# Substitutions in a minibinder against a Kutzneria zinc finger protein

The target is a zinc finger protein from Kutzneria, possibly a single domain of it.

Target sequence: MNPCGQLPQPHFTWQPAALRRHCYLADHPAWPGTELPALCGVVIVSRRADRDEWWWPTCPHCYDEARRIQLRWAG

Starting binder sequence: QKMSKKELIKRLEKLRKKVKKILSKREFVDDKALNEFKKFAKDTIDHLSSKKKKIIEEAIDKLQEAMGNGNSPSQLAITIIAIIDIMIKFLKN

Backbone model:
């Protein structure tokens, strides 16, 4: 069996965009203005979010993919 | 409509137990738990002095900043539990 259990725990950076909170796999935010694909595949732009935006609903596809990555790491 | 201090403490203790279970399973805190946290935090602030209100508001701001700075699911759950503990402490005083 592959000894991948030595890999560090995955980190997720959340970014509100288009009325939902998306995430990408990163231990720090991309530079402001950077365009990159979220885990759901939607292209988002890294930026500082307003206080209210952090309470937007979670993108269900980002959540599902993030959960799958976390569970694979946990074993 | 307005929740008493005693009922709010009970709800916060129940939510804390739920988040601790999520943490032990290395799961993500879901929207339902986050929405409960937001509601209970708002109700808690309404019972507190302006000094204690600011402490809770600043802790919540740091949680939001942590989400944007990259975190593991365990780190976010731990932070939420810590804020709940502060809210319960303030409500009991």
């Amino acid at each position: 069996m592959n000894p991948c259990g030595q890999l560090p725990q995955p980190h997720f950076t959340w970014q509100p965009a288009a009325l939902r909170r998306h995430c990408y796999l990163a231990d720090h935010p991309a530079w402001p203005g950077t365009e990159l694909p979220a885990l759901c595949g939607v292209v988002i732009v890294s930026r500082r979010a307003d206080r209210d935006e952090w309470w937007w609903p979670t993108c269900p596809h980002c959540y599902d993919e993030a959960r799958r990555i976390q569970l694979r790491w946990a074993g | 409509q307005k929740m008493s201090k005693k009922e709010l403490i009970k709800r916060l203790e129940k939510l804390r137990k739920k988040v601790k279970k999520i943490l032990s399973k290395r799961e993500f805190v879901d929207d339902k738990a986050l929405n409960e946290f937001k509601k209970f935090a708002k109700d808690t602030i309404d019972h507190l002095s302006s000094k204690k209100k600011k402490i809770i508001e600043e802790a919540i701001d740091k949680l939001q900043e942590a989400m944007g700075n990259g975190n593991s699911p365990s780190q976010l759950a731990i932070t939420i539990i810590a804020i709940i503990d502060i809210m319960i402490k303030f409500l009991k005083n």

The structures and binding changes described here are all computational predictions, not experimental observations.

## Design 1: S72->T

The binder carrying S72->T is predicted to outperform the starting design and becomes the incumbent. In this binder loop, serine rests against target Q9 and hydrogen-bonds to it. Threonine gives up that bond but touches both Q9 and H11, while binder N71 gains a hydrogen bond to the backbone of target F12. The added methyl group may seat the loop more snugly.

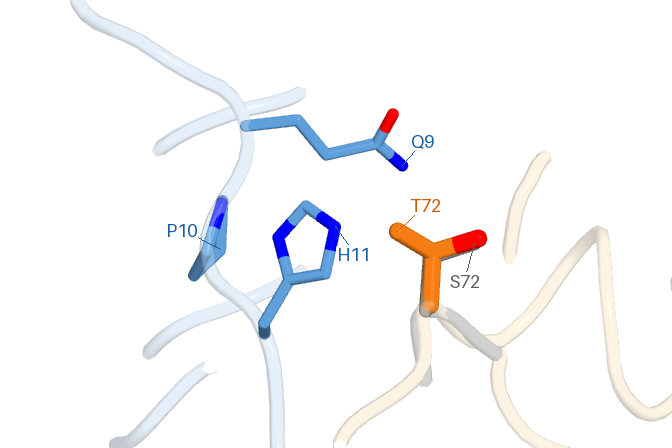
S72->T, with the old side chain in gray, the new one in orange, and target Q9, P10 and H11 in blue. These views use one predicted model apiece and draw its polar contacts as dashes; the text counts only contacts that most of the models share.

## Design 2: P73->R

In the model, the P73->R variant seems to bind far less strongly than the incumbent. Binder P73, in helix 4, sits against target F12 and Q70, whereas the arginine variant cannot be placed reliably. A long, charged side chain is probably a poor replacement for a compact nonpolar ring here.

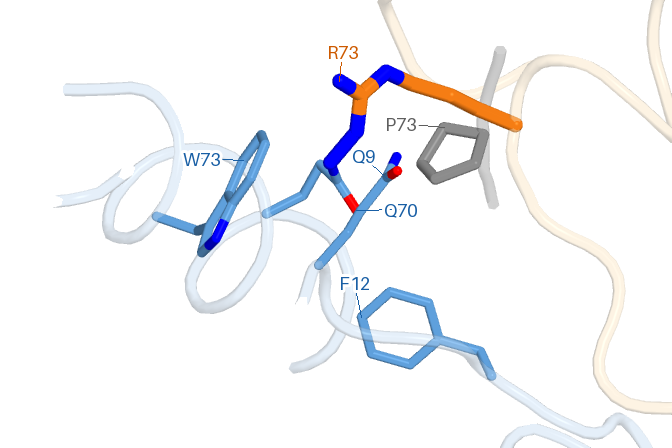
P73->R with target Q9, F12, Q70 and W73.

## Design 3: G68->D

If G68->D is applied, predicted binding falls sharply. This glycine in binder helix 3 only grazes target T13, W14, P29 and W54. Aspartate yields no dependable complex, but I suspect there is little room for a side chain, particularly a charged one beside tryptophans.

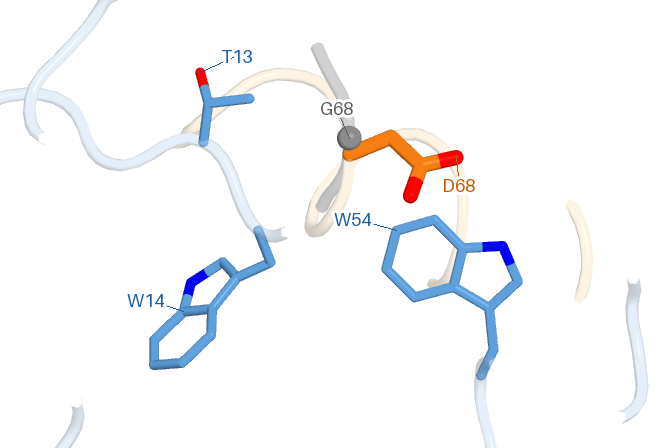
G68->D, overlaid on the earlier design's pose, with target T13, W14 and W54.

## Design 4: M67->V

With M67->V, the binder is expected to underperform the incumbent by a wide margin. M67, in binder helix 3, lies against target W14 and W54 and makes a main-chain hydrogen bond with W14. Valine leaves the binding mode uncertain. Short and branched near the backbone, it probably cannot reach across the tryptophans as flexible methionine does.

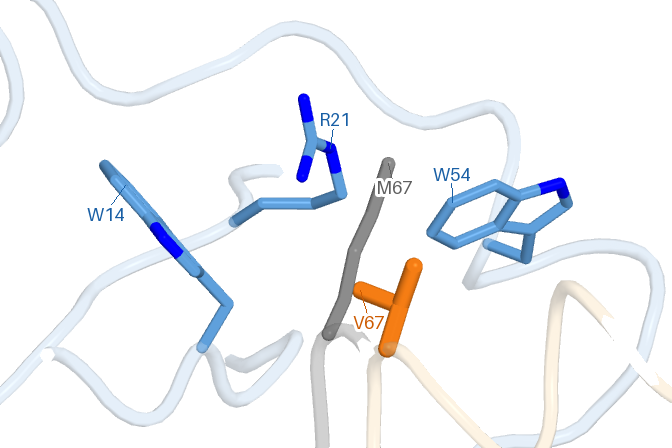
M67->V with target W14, R21 and W54.

## Design 5: D30->V

The D30->V variant appears, by calculation, to bind much more weakly than the incumbent. Binder loop residue D30 merely brushes target Y63, and the variant has no trustworthy placement, so contacts do not explain the loss. Aspartate might help shape the loop leading into helix 2.

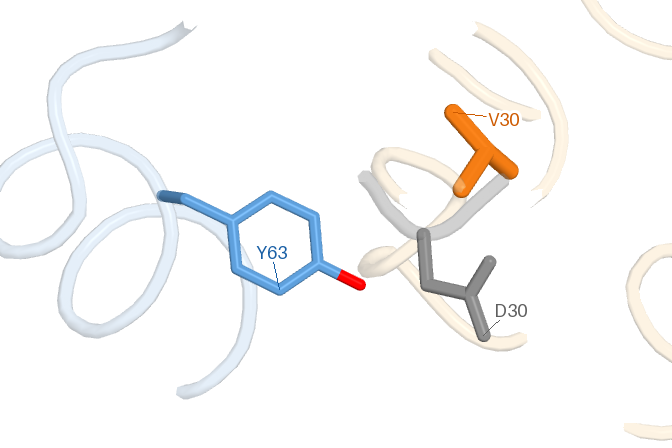
D30->V, overlaid on the earlier design's pose, with target Y63.

## Design 6: F28->V

Introduce F28->V, and computed binding drops steeply. From its loop, binder F28 nestles among target F12, W14, Y63, A66, R67 and Q70. No convincing complex emerges with valine, which may be too short to reach into this largely aromatic pocket.

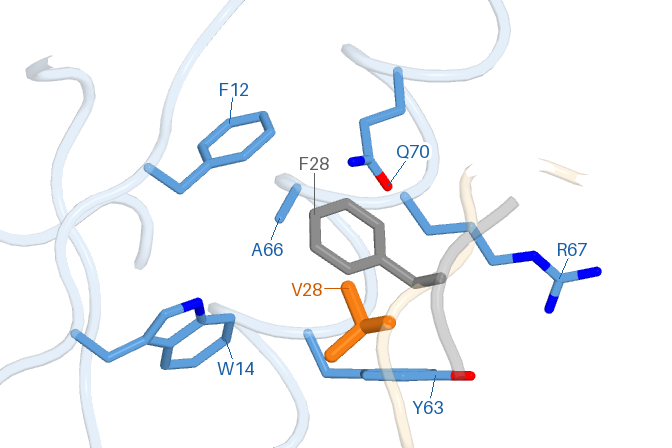
F28->V with target F12, W14, Y63, A66, R67 and Q70.

## Design 7: P73->Q

The binder carrying P73->Q is predicted to fall far behind the incumbent. Proline's fit against target F12 and Q70 gives way to an unresolved binding mode. Glutamine is neutral, so charge alone is unlikely to explain the earlier arginine result.

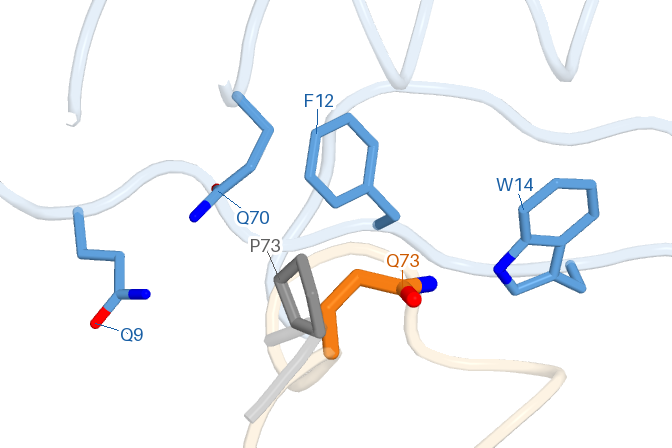
P73->Q, overlaid on the earlier design's pose, with target Q9, F12, W14 and Q70.

## Design 8: P73->L

As modelled, the P73->L variant binds far less strongly than the incumbent. Leucine still meets target F12 and Q70, as proline does, but binder F28 loses touch with target A66. Nonpolar contact seems insufficient here: proline's small size or constrained backbone may help the neighbouring interface settle.

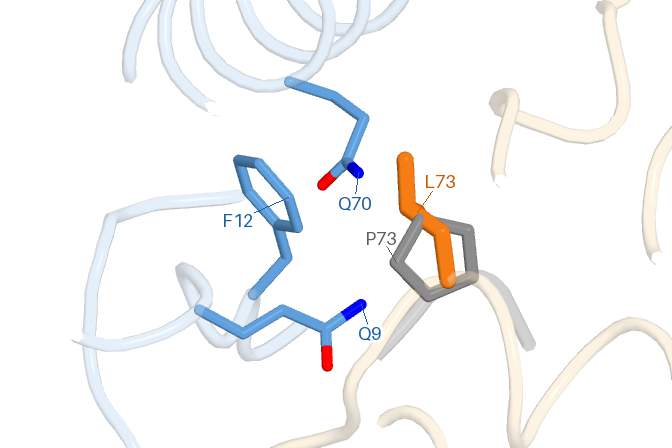
P73->L with target Q9, F12 and Q70.

## Design 9: Q64->Y

If Q64->Y is applied, predicted binding goes up, and the substitution joins T72 in the incumbent. Glutamine in binder helix 3 leans on target W54. Tyrosine keeps that contact and adds both packing and a hydrogen bond with target W55. A broad aromatic ring plausibly suits these adjacent tryptophans better than an amide.

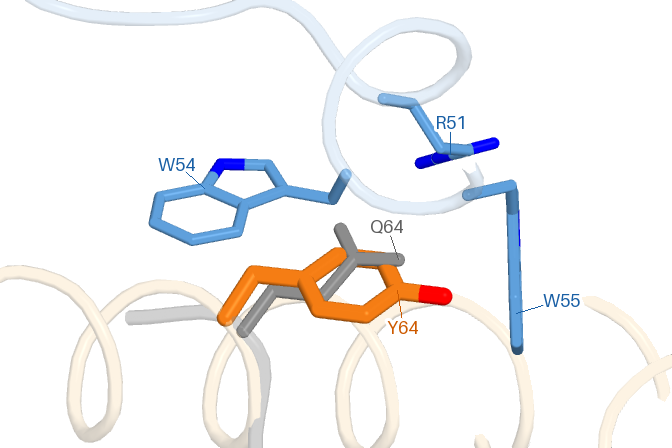
Q64->Y with target R51, W54 and W55.

## Design 10: G70->R

With G70->R, the binder is expected to do much worse than the incumbent. The backbone of binder loop residue G70 hydrogen-bonds to target T13, and with arginine the model finds no reliable arrangement. The loop may need glycine's conformational freedom, or simply lack space for so large a side chain.

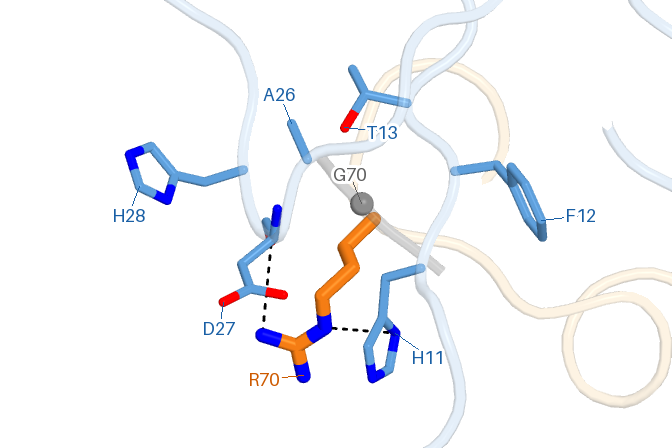
G70->R with target H11, F12, T13, A26, D27 and H28.

## Design 11: F28->W

The F28->W variant seems, in the prediction, to bind less strongly than the incumbent. Tryptophan retains phenylalanine's contacts with target F12, W14, Y63, A66 and R67. However, target F12 loses both a hydrogen bond from binder N71 and its contact with binder P73. The larger ring may fit only by nudging that segment away.

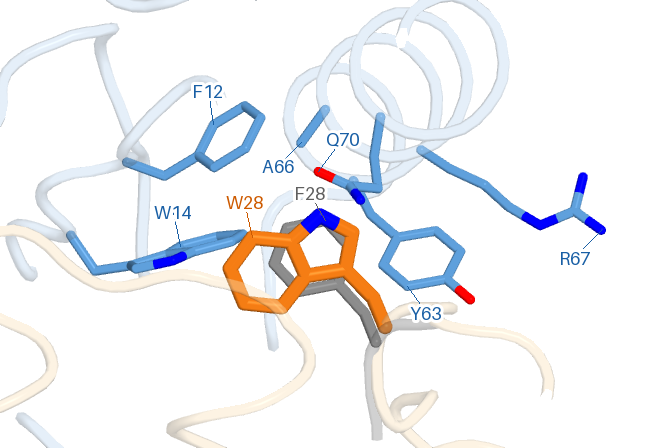
F28->W with target F12, W14, Y63, A66, R67 and Q70.

## Design 12: D30->P

Make the substitution D30->P, and computed binding plunges. Aspartate's glancing contact with target Y63 again offers little explanation, and the variant cannot be positioned with confidence. Valine and proline both remove a carboxylate and restrict the backbone, so either effect could be disturbing the binder loop.

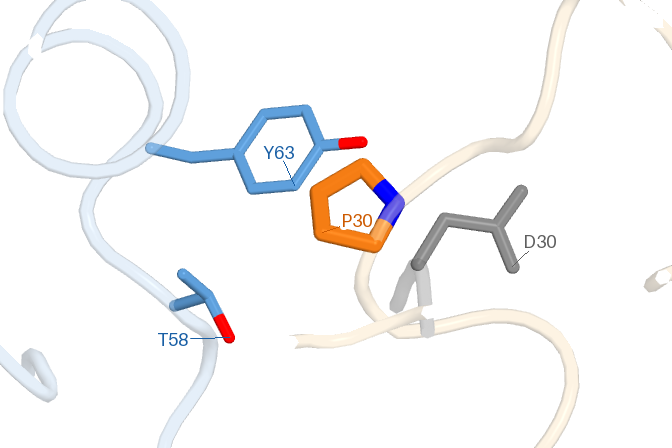
D30->P with target T58 and Y63.

## Design 13: P73->E

The binder carrying P73->E is predicted to trail the incumbent badly. Glutamate hydrogen-bonds to target W14 but abandons proline's packing against target F12 and Q70, and binder N71 loses a hydrogen bond to the F12 backbone. The new polar contact apparently cannot repay those losses.

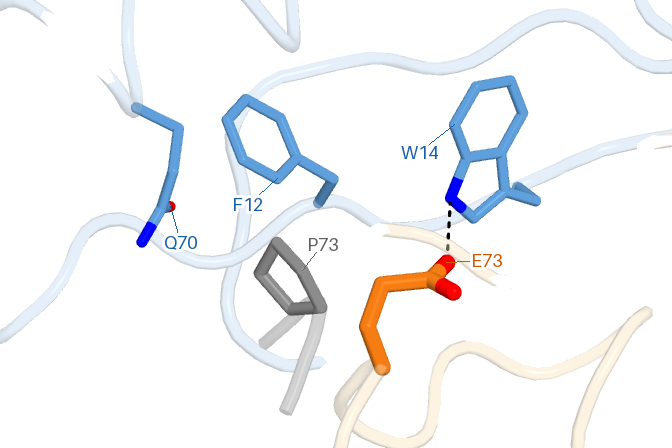
P73->E with target F12, W14 and Q70.

## Design 14: F28->L

In the model, the F28->L variant binds about as strongly as the incumbent, which keeps F28. Leucine holds on to target Y63 and A66 but loses F12, W14 and R67. Elsewhere, target Q9 gains packing from binder P73 and hydrogen bonds from binder S74. Binder N69 leaves target P29, and hydrogen bonds from binder G70 to target T13 and binder N71 to target F12 disappear. The gains may offset the losses, suggesting that position 28 need not be aromatic.

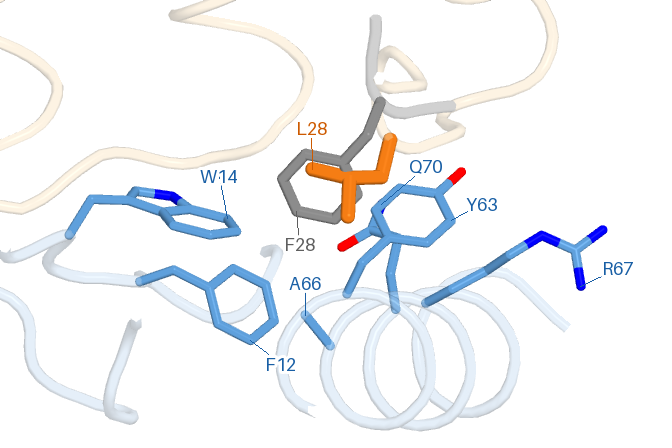
F28->L with target F12, W14, Y63, A66, R67 and Q70.

## Design 15: N71->S

If N71->S is applied, predicted binding rises, and this design becomes the incumbent. Serine preserves the binder loop's main-chain hydrogen bond with target F12 but lacks asparagine's side-chain bond to that backbone. Binder N69 also comes off target P29. These losses do not explain the gain, though a smaller side chain might ease crowding in the loop.

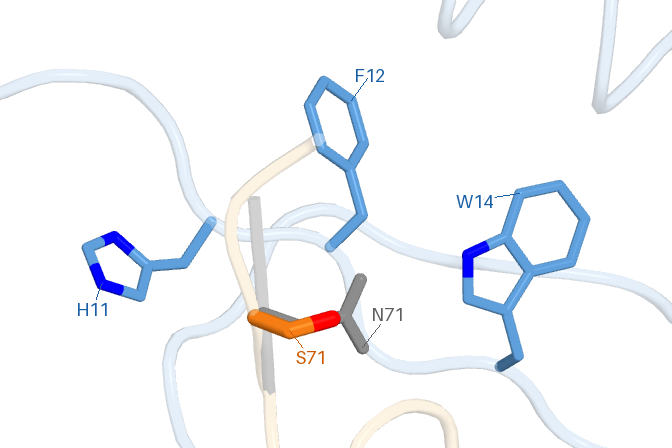
N71->S with target H11, F12 and W14.

## Design 16: Y64->F

With Y64->F, the binder is predicted to outperform the incumbent and replaces it. Both rings lie against target W54 and W55, and tyrosine's earlier hydrogen bond is already absent before the change. Binder K38 loses a hydrogen bond to the W55 backbone. My reading is that the ring supplies the benefit, while a hydroxyl without a partner on the target may be costly to strip of water.

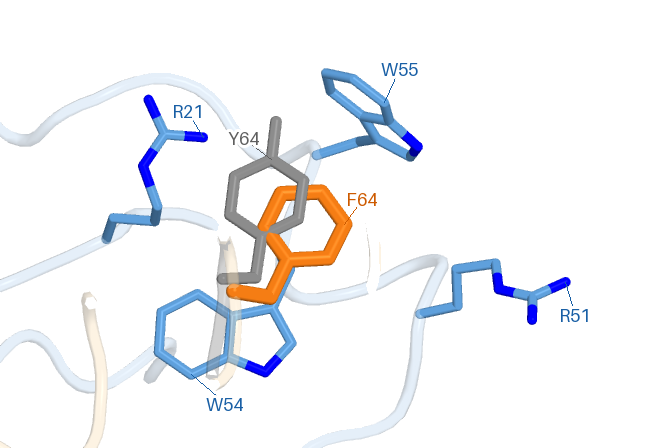
Y64->F with target R21, R51, W54 and W55.

## The final design

Design 16 is the best overall, carrying S72->T, N71->S and Q64->F, the last by way of tyrosine. It is predicted to bind far better than the starting design, and its interface is modelled with confidence.

Final binder sequence: QKMSKKELIKRLEKLRKKVKKILSKREFVDDKALNEFKKFAKDTIDHLSSKKKKIIEEAIDKLFEAMGNGSTPSQLAITIIAIIDIMIKFLKN

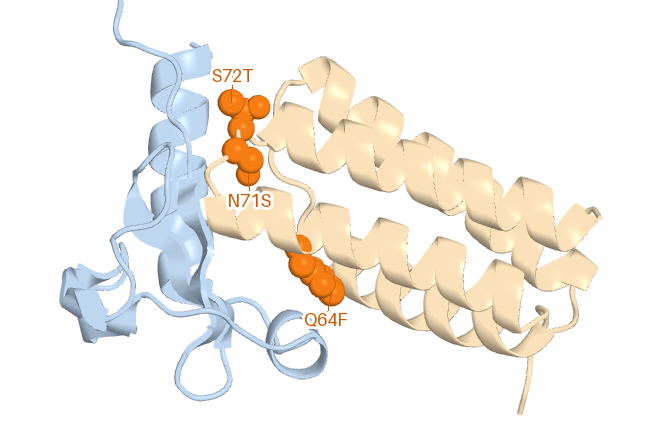
The whole final complex, with the target in pale blue, the binder in pale orange, and side chains that differ from the start as orange spheres.

## What this target wants from a binder

The predictions favor nonpolar cover for the target's aromatic residues. Phenylalanine does best of the residues tried at binder position 64, against target W54 and W55, with binder F37, K38 and I60 also meeting W55. Binder M67 supplies the reach to span target W14 and W54. At binder position 28, phenylalanine or leucine suits the pocket by target Y63 and A66, while tryptophan is worse and valine far worse.

Along target Q9 to T13, the predictions favor compact binder residues: G70 and S71 make backbone hydrogen bonds, while T72 and P73 provide close packing. Binder D31 and D61 form salt bridges with target R21 and R51, respectively, and D31 also hydrogen-bonds to target T58, though neither position is tested by substitution.

The predictions argue against shortening binder M67 to valine, putting charged side chains at G68 or G70, and replacing P73 or D30. A residue with little target contact can still be hard to replace, and an extra hydrogen bond is no guarantee of better predicted binding.